# Designing an antibody Fv against a Morganellaceae CDI immunity protein domain-containing protein

Target sequence: MIDSLSWLKKVEQRLINDGAGDLYCLLEVMYKEQKMNFQQFIYDASRGIGCVVSEGLEYVLDQDLDDPSEFDGACFILGDYESSTLSPQKFVELMQVITDSYITEHPENKETIERSMVRLKERYT

Starting Fv, with VH and VL each numbered sequentially: VH: EVKLVESGGGLVKPGGSLKLSCAASGFDIEYLAMSWVRQTPEKRLEWVVSIRFRREDLYLDSVKGRFTVSRDNARNILYLQMTSLRSEDTAMYFCARYRVSKERNIYGMDVWGAGTSVTVSS VL: DVLMTQTPLSLPVSLGDQASISCRSSQTLLNSNGNTYLDWFLQKPGQSPKLLIYKVSNRYSGVPDRFSGSGSGTDFTLKISRVEAEDLGVYYCFQSTYQSPTFGGGTKLEIK

This is the structural model for those sequences.
Amino acid sequence: MIDSLSWLKKVEQRLINDGAGDLYCLLEVMYKEQKMNFQQFIYDASRGIGCVVSEGLEYVLDQDLDDPSEFDGACFILGDYESSTLSPQKFVELMQVITDSYITEHPENKETIERSMVRLKERYT
Amino acid sequence: EVKLVESGGGLVKPGGSLKLSCAASGFDIEYLAMSWVRQTPEKRLEWVVSIRFRREDLYLDSVKGRFTVSRDNARNILYLQMTSLRSEDTAMYFCARYRVSKERNIYGMDVWGAGTSVTVSS
Amino acid sequence: DVLMTQTPLSLPVSLGDQASISCRSSQTLLNSNGNTYLDWFLQKPGQSPKLLIYKVSNRYSGVPDRFSGSGSGTDFTLKISRVEAEDLGVYYCFQSTYQSPTFGGGTKLEIK
Repeated sequence: MIDSLSWLKKVEQRLINDGAGDLYCLLEVMYKEQKMNFQQFIYDASRGIGCVVSEGLEYVLDQDLDDPSEFDGACFILGDYESSTLSPQKFVELMQVITDSYITEHPENKETIERSMVRLKERYT
Repeated sequence: EVKLVESGGGLVKPGGSLKLSCAASGFDIEYLAMSWVRQTPEKRLEWVVSIRFRREDLYLDSVKGRFTVSRDNARNILYLQMTSLRSEDTAMYFCARYRVSKERNIYGMDVWGAGTSVTVSS
Repeated sequence: DVLMTQTPLSLPVSLGDQASISCRSSQTLLNSNGNTYLDWFLQKPGQSPKLLIYKVSNRYSGVPDRFSGSGSGTDFTLKISRVEAEDLGVYYCFQSTYQSPTFGGGTKLEIK
């Protein structure tokens, strides 16, 4: 069916300008594949757990590493040997921007999502 | 189950054109890096091109401008359009997928086809 | 382009021998992200290459533990602790640290 991705498109330029084009792409594909569960997405991130959207399309956080102490930022893998990394601080900043856009358009479970965003902020700042 | 099958090779004269196909089954190619690698009659392996998800396609310098990589995601087929062929393009052409899992620290061309032969001669 | 030099070109062995194959690159293969993208492949006659080792020392799924890879920077080694008949063929090292990935010239492992 025709779906609205307007909450993500509203922040597209901000994400690209801040070097987070891969984060934008991962979310866009997650939506297109009908795998979008924003509450679960932000909850997992708050626990340091990334996600695998499809084979070759994933991002990792500290709990996905064999040695979490080697964590240096959110690492995005888009089907090749090159990956991009957002510093922990930039990742949190942009996830807040995305979250604010999402809950404006989808206020259901707003409070649970905001709690996860607070926990994410506490984890990496 | 996971498989790559190349086709479209043949004998052509210098300056000619061919289009190679690589049909994938058991996995989707849309989000993966896919490569063409060729093996010369002297058994030298040479990476030729890679197509990547939402990143610039990469080409060996000697084929840039002559070869074009593309894919049809709905049919799960990788293509290599070759033009202005030269005798040094004579080789067995393999397609390969590049498997990546940062979580498991896996990077590499783990699945290859059996290849399709291209001969460029007068 | 990064030149990959393999030695020896031909390695005759008896079954059960230990074998050692060298690969040297003209530039360091250490990426700024801390990874070294140096892989090893085996190509048996009439077959396509098969991945054995990725990122210097990691065995790909199903590869026996008699295969081991080591090295850093520009100098890399593949070792086979006890050669079996199924190990015969041509071994290639491969770097993908740089956008123009390159293969070594190959080392043929064959019966003495």

All structures and binding outcomes here are computational predictions, and none has been measured.

## Candidate 1

VH p.Asp28Arg/p.Glu103Val is predicted to bind better than the starting Fv. In CDR-H3, VH Glu103 sits near the target's Glu58 and Asp64, where like charges repel. Valine removes that conflict, packs against both and target Val52, and forms a backbone hydrogen bond to Glu58. In CDR-H1, VH Arg28 only grazes the target, while elsewhere VH Arg104 gains a salt bridge to target Glu55. Shedding negative charge plausibly suits this acidic surface. This candidate becomes the parent sequence.

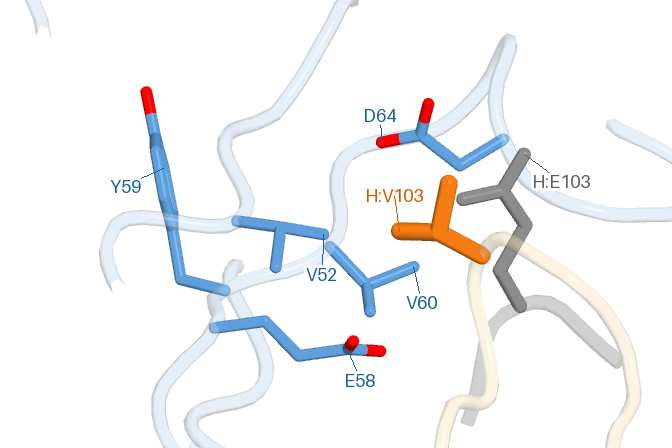
VH p.Glu103Val near target Val52, Glu58 and Asp64, with the old side chain gray, the new one orange and target residues blue. In every panel, a dashed line is a polar contact in that particular model; some don't hold up in repeat predictions, and the text doesn't count them.

## Candidate 2

With VH p.Arg52His/p.Phe53Asn/p.Lys102Arg, predicted binding is far weaker. In the parent sequence, VH Arg52 pairs with target Asp80, VH Phe53 rests on target Leu78, and VH Lys102 lies across target Val60 and Ile77 while pairing with Glu82. The candidate has no reliable docked position, so the damage cannot be traced to any one residue.

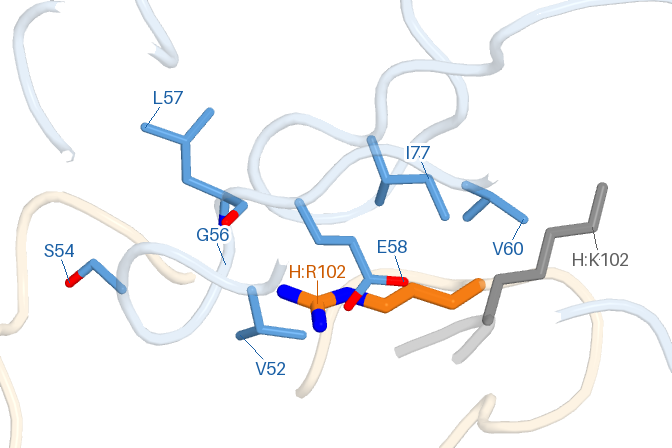
VH p.Lys102Arg, laid onto the parent's pose, near target Glu58, Val60 and Ile77.

## Candidate 3

VH p.Tyr31Ala/p.Arg54Ile/p.Arg55Val underperforms badly in silico and also cannot be placed with confidence. The parent's VH Tyr31 covers target Val29, Ser54, Gly56 and Leu57 and hydrogen-bonds to Lys32, a reach that alanine lacks. In CDR-H2, VH Arg54 makes only marginal contact, but VH Arg55 forms a salt bridge to target Asp80. Losing both the ring and the positive charges is a likely explanation.

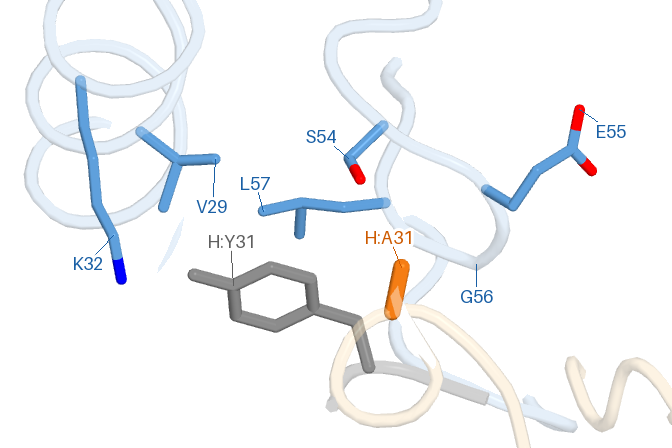
VH p.Tyr31Ala, laid onto the parent's pose, near target Val29, Lys32, Ser54 and Leu57.

## Candidate 4

The modelled interface improves with VH p.Arg99Tyr/p.Arg104Lys. Both CDR-H3 arginines give up salt bridges to target Glu55: VH Tyr99 packs against that residue instead, and VH Lys104 makes no lasting contact. An exposed ion pair can be worth little because water competes for both charges, so covering this target loop with a ring may serve better. Both mutations are carried forward.

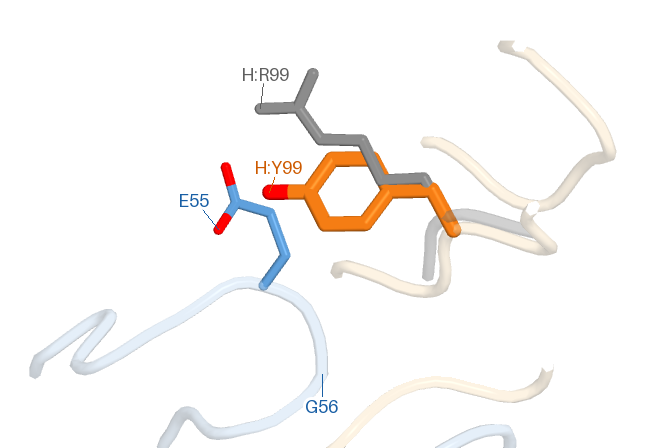
VH p.Arg99Tyr beside target Glu55 and Gly56.

## Candidate 5

VH p.Leu32Tyr/p.Arg55Ile/p.Lys102Leu is predicted to bind much worse, and no dependable pose emerges. The parent's VH Leu32 touches target Glu55, and VH Arg55 touches target Tyr81. VH Lys102 offers a hydrocarbon stem to target Val60 and Ile77 and a charged tip to Glu82. Leucine could imitate the stem but not the tip, which may be part of the cost.

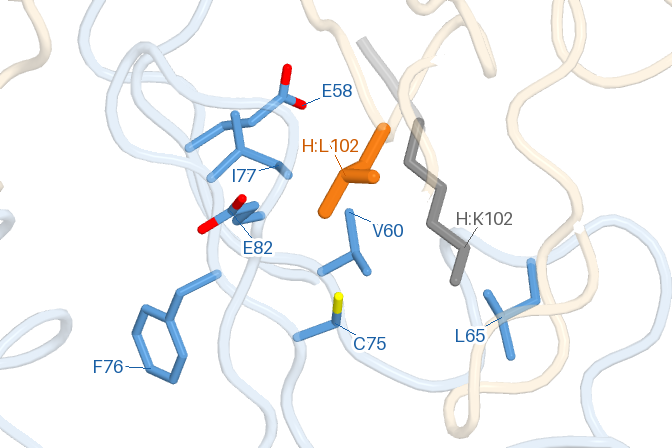
VH p.Lys102Leu among target Val60, Ile77 and Glu82.

## Candidate 6

Combining VH p.Ala33Val with VL p.Ser96Asn/p.Thr97Ser is predicted to be helpful. In CDR-H1, VH Val33 keeps alanine's contact with target Asp80 and extends to Gly79. The new CDR-L3 residues merely brush target Tyr81. Elsewhere, VL Tyr37 settles against that tyrosine, VH Arg28 pairs with target Glu33, and VH Phe53 reaches target Val29. The benefit may come from a closer fit across several loops. This candidate is the new parent sequence.

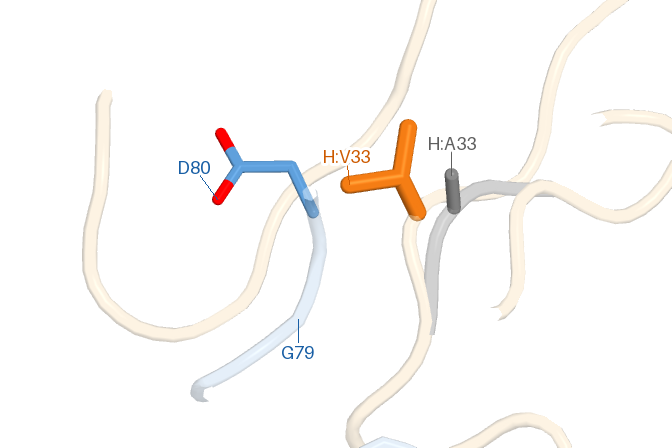
VH p.Ala33Val against target Gly79 and Asp80.

## Candidate 7

Predicted binding is weaker for VH p.Glu30Asp/p.Arg52Ser/p.Arg54Gly. VH Asp30 remains a like charge near target Glu33, and VH position 52 has no stable contact before or after. The clearest change is at VH position 54, where glycine gives up arginine's packing on Cys25 and salt bridge to Glu28 in a target helix. The bridge from VH Arg28 to target Glu33 also disappears, suggesting a looser hold on this region.

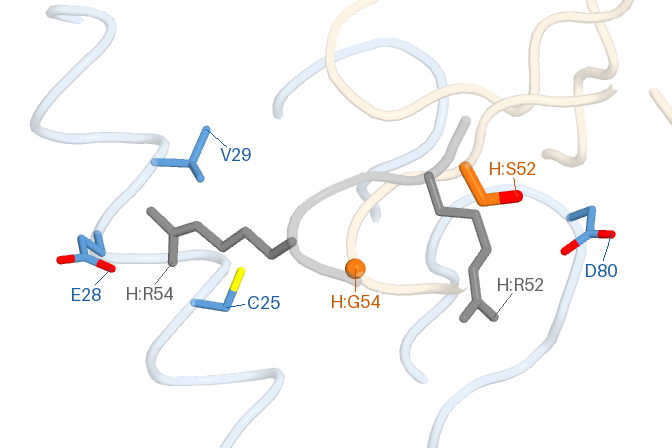
VH p.Arg52Ser/p.Arg54Gly with target Cys25, Glu28, Val29 and Asp80.

## Candidate 8

VH p.Arg28Tyr/p.Val100Ser underperforms the parent sequence in silico. VH Tyr28 cannot keep the salt bridge to target Glu33 and only skims Glu55. In CDR-H3, VH Val100 packs against target Ile77 and Asp80, whereas the smaller, polar serine scarcely reaches them. Either loss could account for the result.

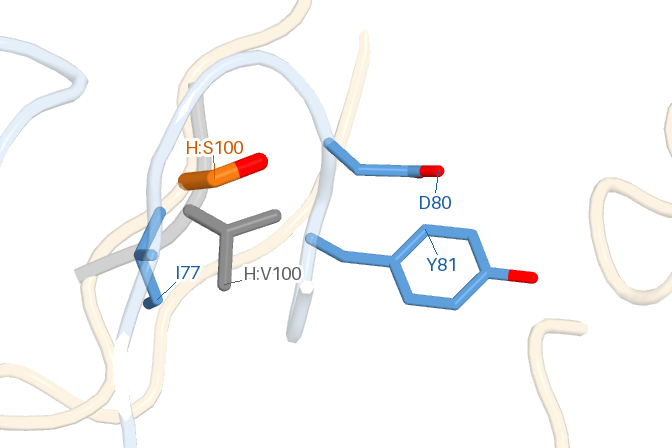
VH p.Val100Ser near target Ile77, Asp80 and Tyr81.

## Candidate 9

The modelled interface deteriorates sharply with VH p.Leu32Val/p.Ser101Ala. VH Val32 still packs on target Glu55, but VH Ala101 lacks the hydroxyl that hydrogen-bonds to target Glu58. Nearby, VH Val103 loses target Val52. The serine may help seat CDR-H3, and a new salt bridge between VH Arg52 and target Asp80 does not compensate.

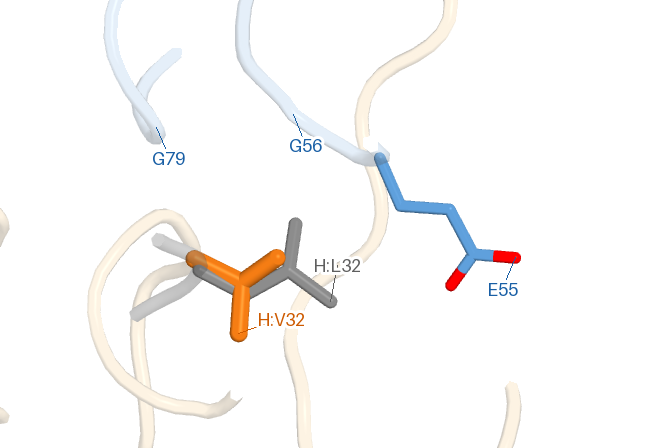
VH p.Leu32Val beside target Glu55, Gly56 and Gly79.

## Candidate 10

VH p.Leu32Ala/p.Val33Ala/p.Lys102Arg is predicted to be very harmful. VH Ala32 retains little contact with target Glu55, and VH Ala33 no longer reaches target Gly79. VH Arg102 preserves most of lysine's interactions, including the salt bridge to target Glu82. Shrinking CDR-H1 side chains is therefore the more visible problem, accompanied by VH Arg28 losing target Glu33 and VH Phe53 losing target Val29 and Leu57.

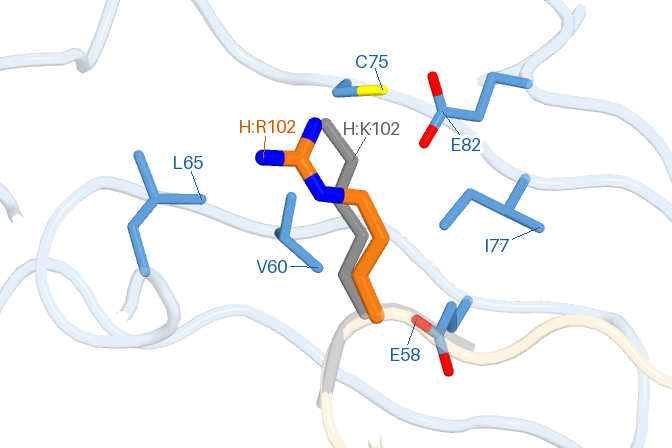
VH p.Lys102Arg among target Glu58, Val60, Ile77 and Glu82.

## Candidate 11

VH p.Leu32Val together with VL p.Asn31Tyr/p.Asn35Pro is predicted to bind worse. VH Val32 again keeps target Glu55. The CDR-L1 asparagines lightly touch target Tyr81 and Glu82, and their replacements make no consistent contact. VL Tyr37 also leaves target Tyr81, and VH Val33 leaves target Gly79, so the mutations may disturb how neighboring residues meet this target loop.

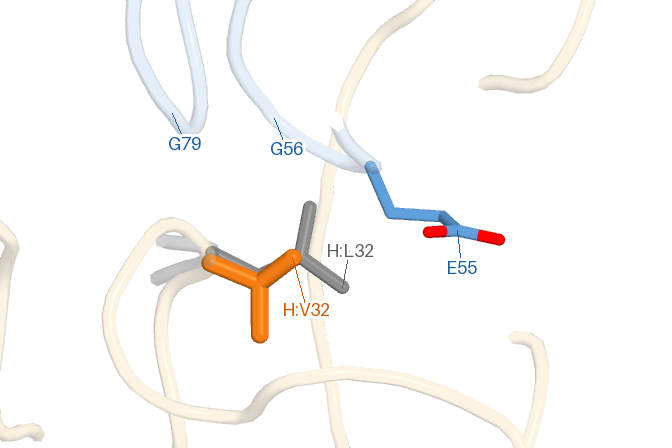
VH p.Leu32Val near target Glu55, Gly56 and Gly79.

## Candidate 12

For VH p.Tyr99Asp/p.Ser101Tyr, predicted binding is much weaker. VH Asp99 abandons the ring's packing on target Glu55 and Gly56 and brings negative charge toward an acidic loop. VH Tyr101 has a hydroxyl, but on a much longer side chain, and the hydrogen bond to target Glu58 is lost. VH Lys102 and Val103 lose target Ile77 and Val52, respectively, consistent with a poorly seated CDR-H3.

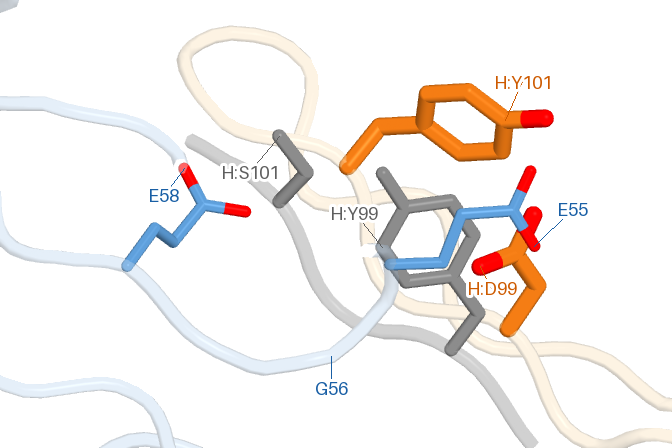
VH p.Tyr99Asp/p.Ser101Tyr beside target Glu55, Gly56 and Glu58.

## Candidate 13

In silico, VH p.Arg28Leu/p.Phe53Leu underperforms by a wide margin. VH Leu28 cannot pair with target Glu33. In CDR-H2, VH Leu53 contacts target Leu78 in place of the Cys25, Val29 and Leu57 patch covered by phenylalanine, and VH Arg54 loses its bridge to target Glu28. Hydrophobic character alone seems insufficient to reproduce the ring's fit.

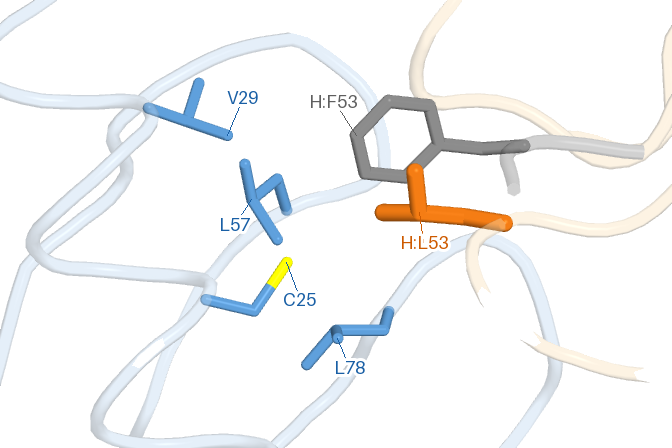
VH p.Phe53Leu with target Cys25, Val29, Leu57 and Leu78.

## Candidate 14

VH p.Phe27Leu/p.Ser101Asp/p.Val103Leu makes the modelled interface deteriorate greatly. VH Leu27 drops phenylalanine's contact with target Glu55. VH Asp101 replaces the hydrogen bond to target Glu58 with a like charge. VH Leu103 packs on target Val60 and Asp64 but loses Val52 and the backbone bond to Glu58. Weakened attachment to Glu58 probably contributes, despite new salt bridges from VH Arg52 and Arg97.

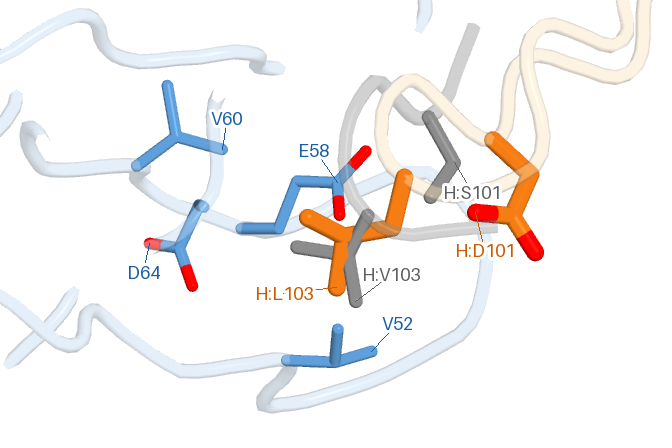
VH p.Ser101Asp/p.Val103Leu near target Val52, Glu58, Val60 and Asp64.

## Candidate 15

VH p.Arg28Asp/p.Tyr99Arg, which restores two starting residues, is predicted to bind far worse. VH Asp28 forfeits the salt bridge to target Glu33. VH Arg99 regains its bridge to target Glu55 but gives up tyrosine's packing on Glu55 and Gly56. The result supports keeping the earlier mutations without separating their contributions.

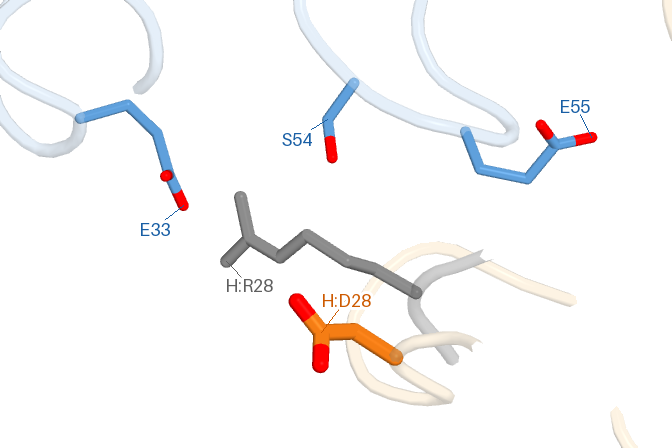
VH p.Arg28Asp near target Glu33, Ser54 and Glu55.

## Candidate 16

VH p.Val33Phe/p.Tyr99Phe is predicted to be strongly harmful. VH Phe99 preserves the packing on target Glu55 and Gly56. VH Phe33 keeps target Asp80 but loses Gly79, and VH Phe53 loses target Val29. A ring may be too bulky at position 33, although these modest contact changes do not fully explain so large a drop.

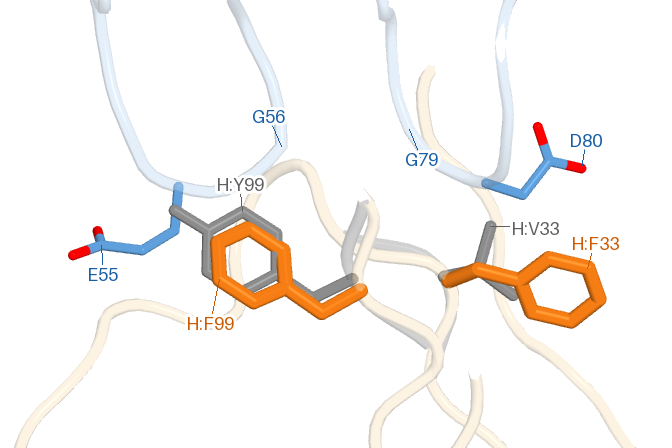
VH p.Val33Phe/p.Tyr99Phe with target Glu55, Gly56, Gly79 and Asp80.

## Candidate 17

Predicted binding weakens with VH p.Tyr99His/p.Lys102Arg/p.Val103Lys. VH His99 keeps target Glu55 but not Gly56. VH Arg102 still pairs with target Glu82, while trading Ile77 for Leu65. VH Lys103 gains a salt bridge to target Asp64 and a hydrogen bond to the Gly50 backbone, but loses Val52. With VH Phe53 also leaving target Val29 and Leu57, lost packing appears to outweigh the new polar bonds.

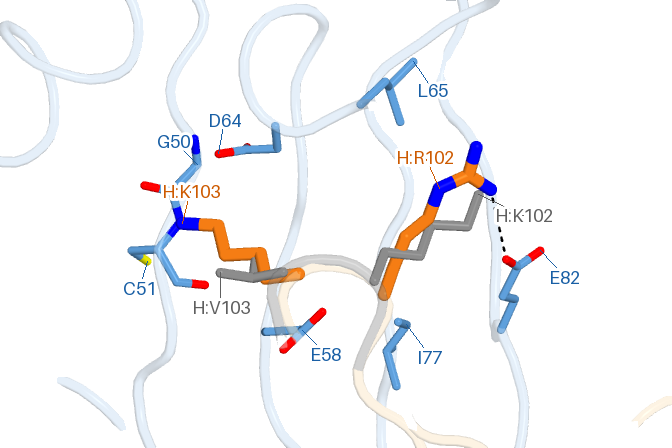
VH p.Lys102Arg/p.Val103Lys near target Gly50, Asp64, Leu65, Ile77 and Glu82.

## What the predictions favor

Candidate 6 is the best design overall, with a confidently modelled interface and much stronger predicted binding than the starting Fv. It carries VH p.Asp28Arg/p.Ala33Val/p.Arg99Tyr/p.Glu103Val/p.Arg104Lys and VL p.Ser96Asn/p.Thr97Ser.

Final Fv: VH: EVKLVESGGGLVKPGGSLKLSCAASGFRIEYLVMSWVRQTPEKRLEWVVSIRFRREDLYLDSVKGRFTVSRDNARNILYLQMTSLRSEDTAMYFCARYYVSKVKNIYGMDVWGAGTSVTVSS VL: DVLMTQTPLSLPVSLGDQASISCRSSQTLLNSNGNTYLDWFLQKPGQSPKLLIYKVSNRYSGVPDRFSGSGSGTDFTLKISRVEAEDLGVYYCFQNSYQSPTFGGGTKLEIK

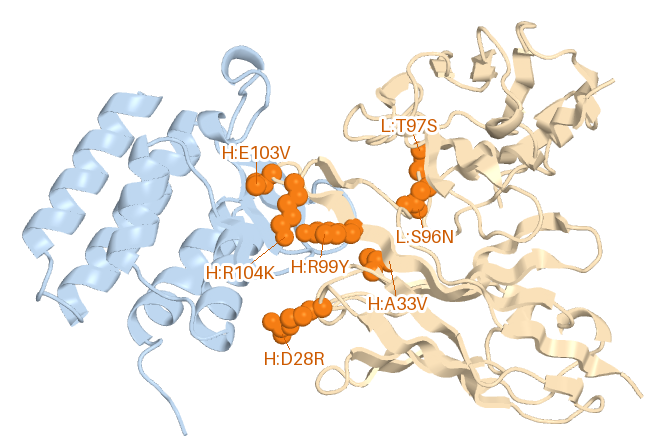
The final complex, with the target pale blue, the binder pale orange and side chains that differ from the start as orange spheres.

Every candidate combines mutations, so preferences at individual positions are inferences. The predictions favor positive charge where it meets a target carboxylate: VH Arg28 at Glu33, VH Arg54 at Glu28, VH Arg55 at Asp80 and VH Lys102 at Glu82.

They also favor close packing. Aromatic VH Tyr31 and Phe53 cover the target patch around Val29 and Leu57, VH Phe27, Leu32 and Tyr99 surround target Glu55, and VL Tyr37 meets target Tyr81. Compact valines suit VH position 33 at target Gly79, position 100 at Ile77 and position 103 at Val52. Target Glu58 is best served by a small hydrogen-bond donor, VH Ser101, together with the backbone of VH residues 102 and 103.

The predictions argue against acidic residues at VH positions 28, 99, 101 and 103, against shrinking VH Leu32 or the aromatic side chains, and against either alanine or a bulky ring at VH position 33. Even on this acidic target, they discourage giving up well-fitted packing to gain another salt bridge.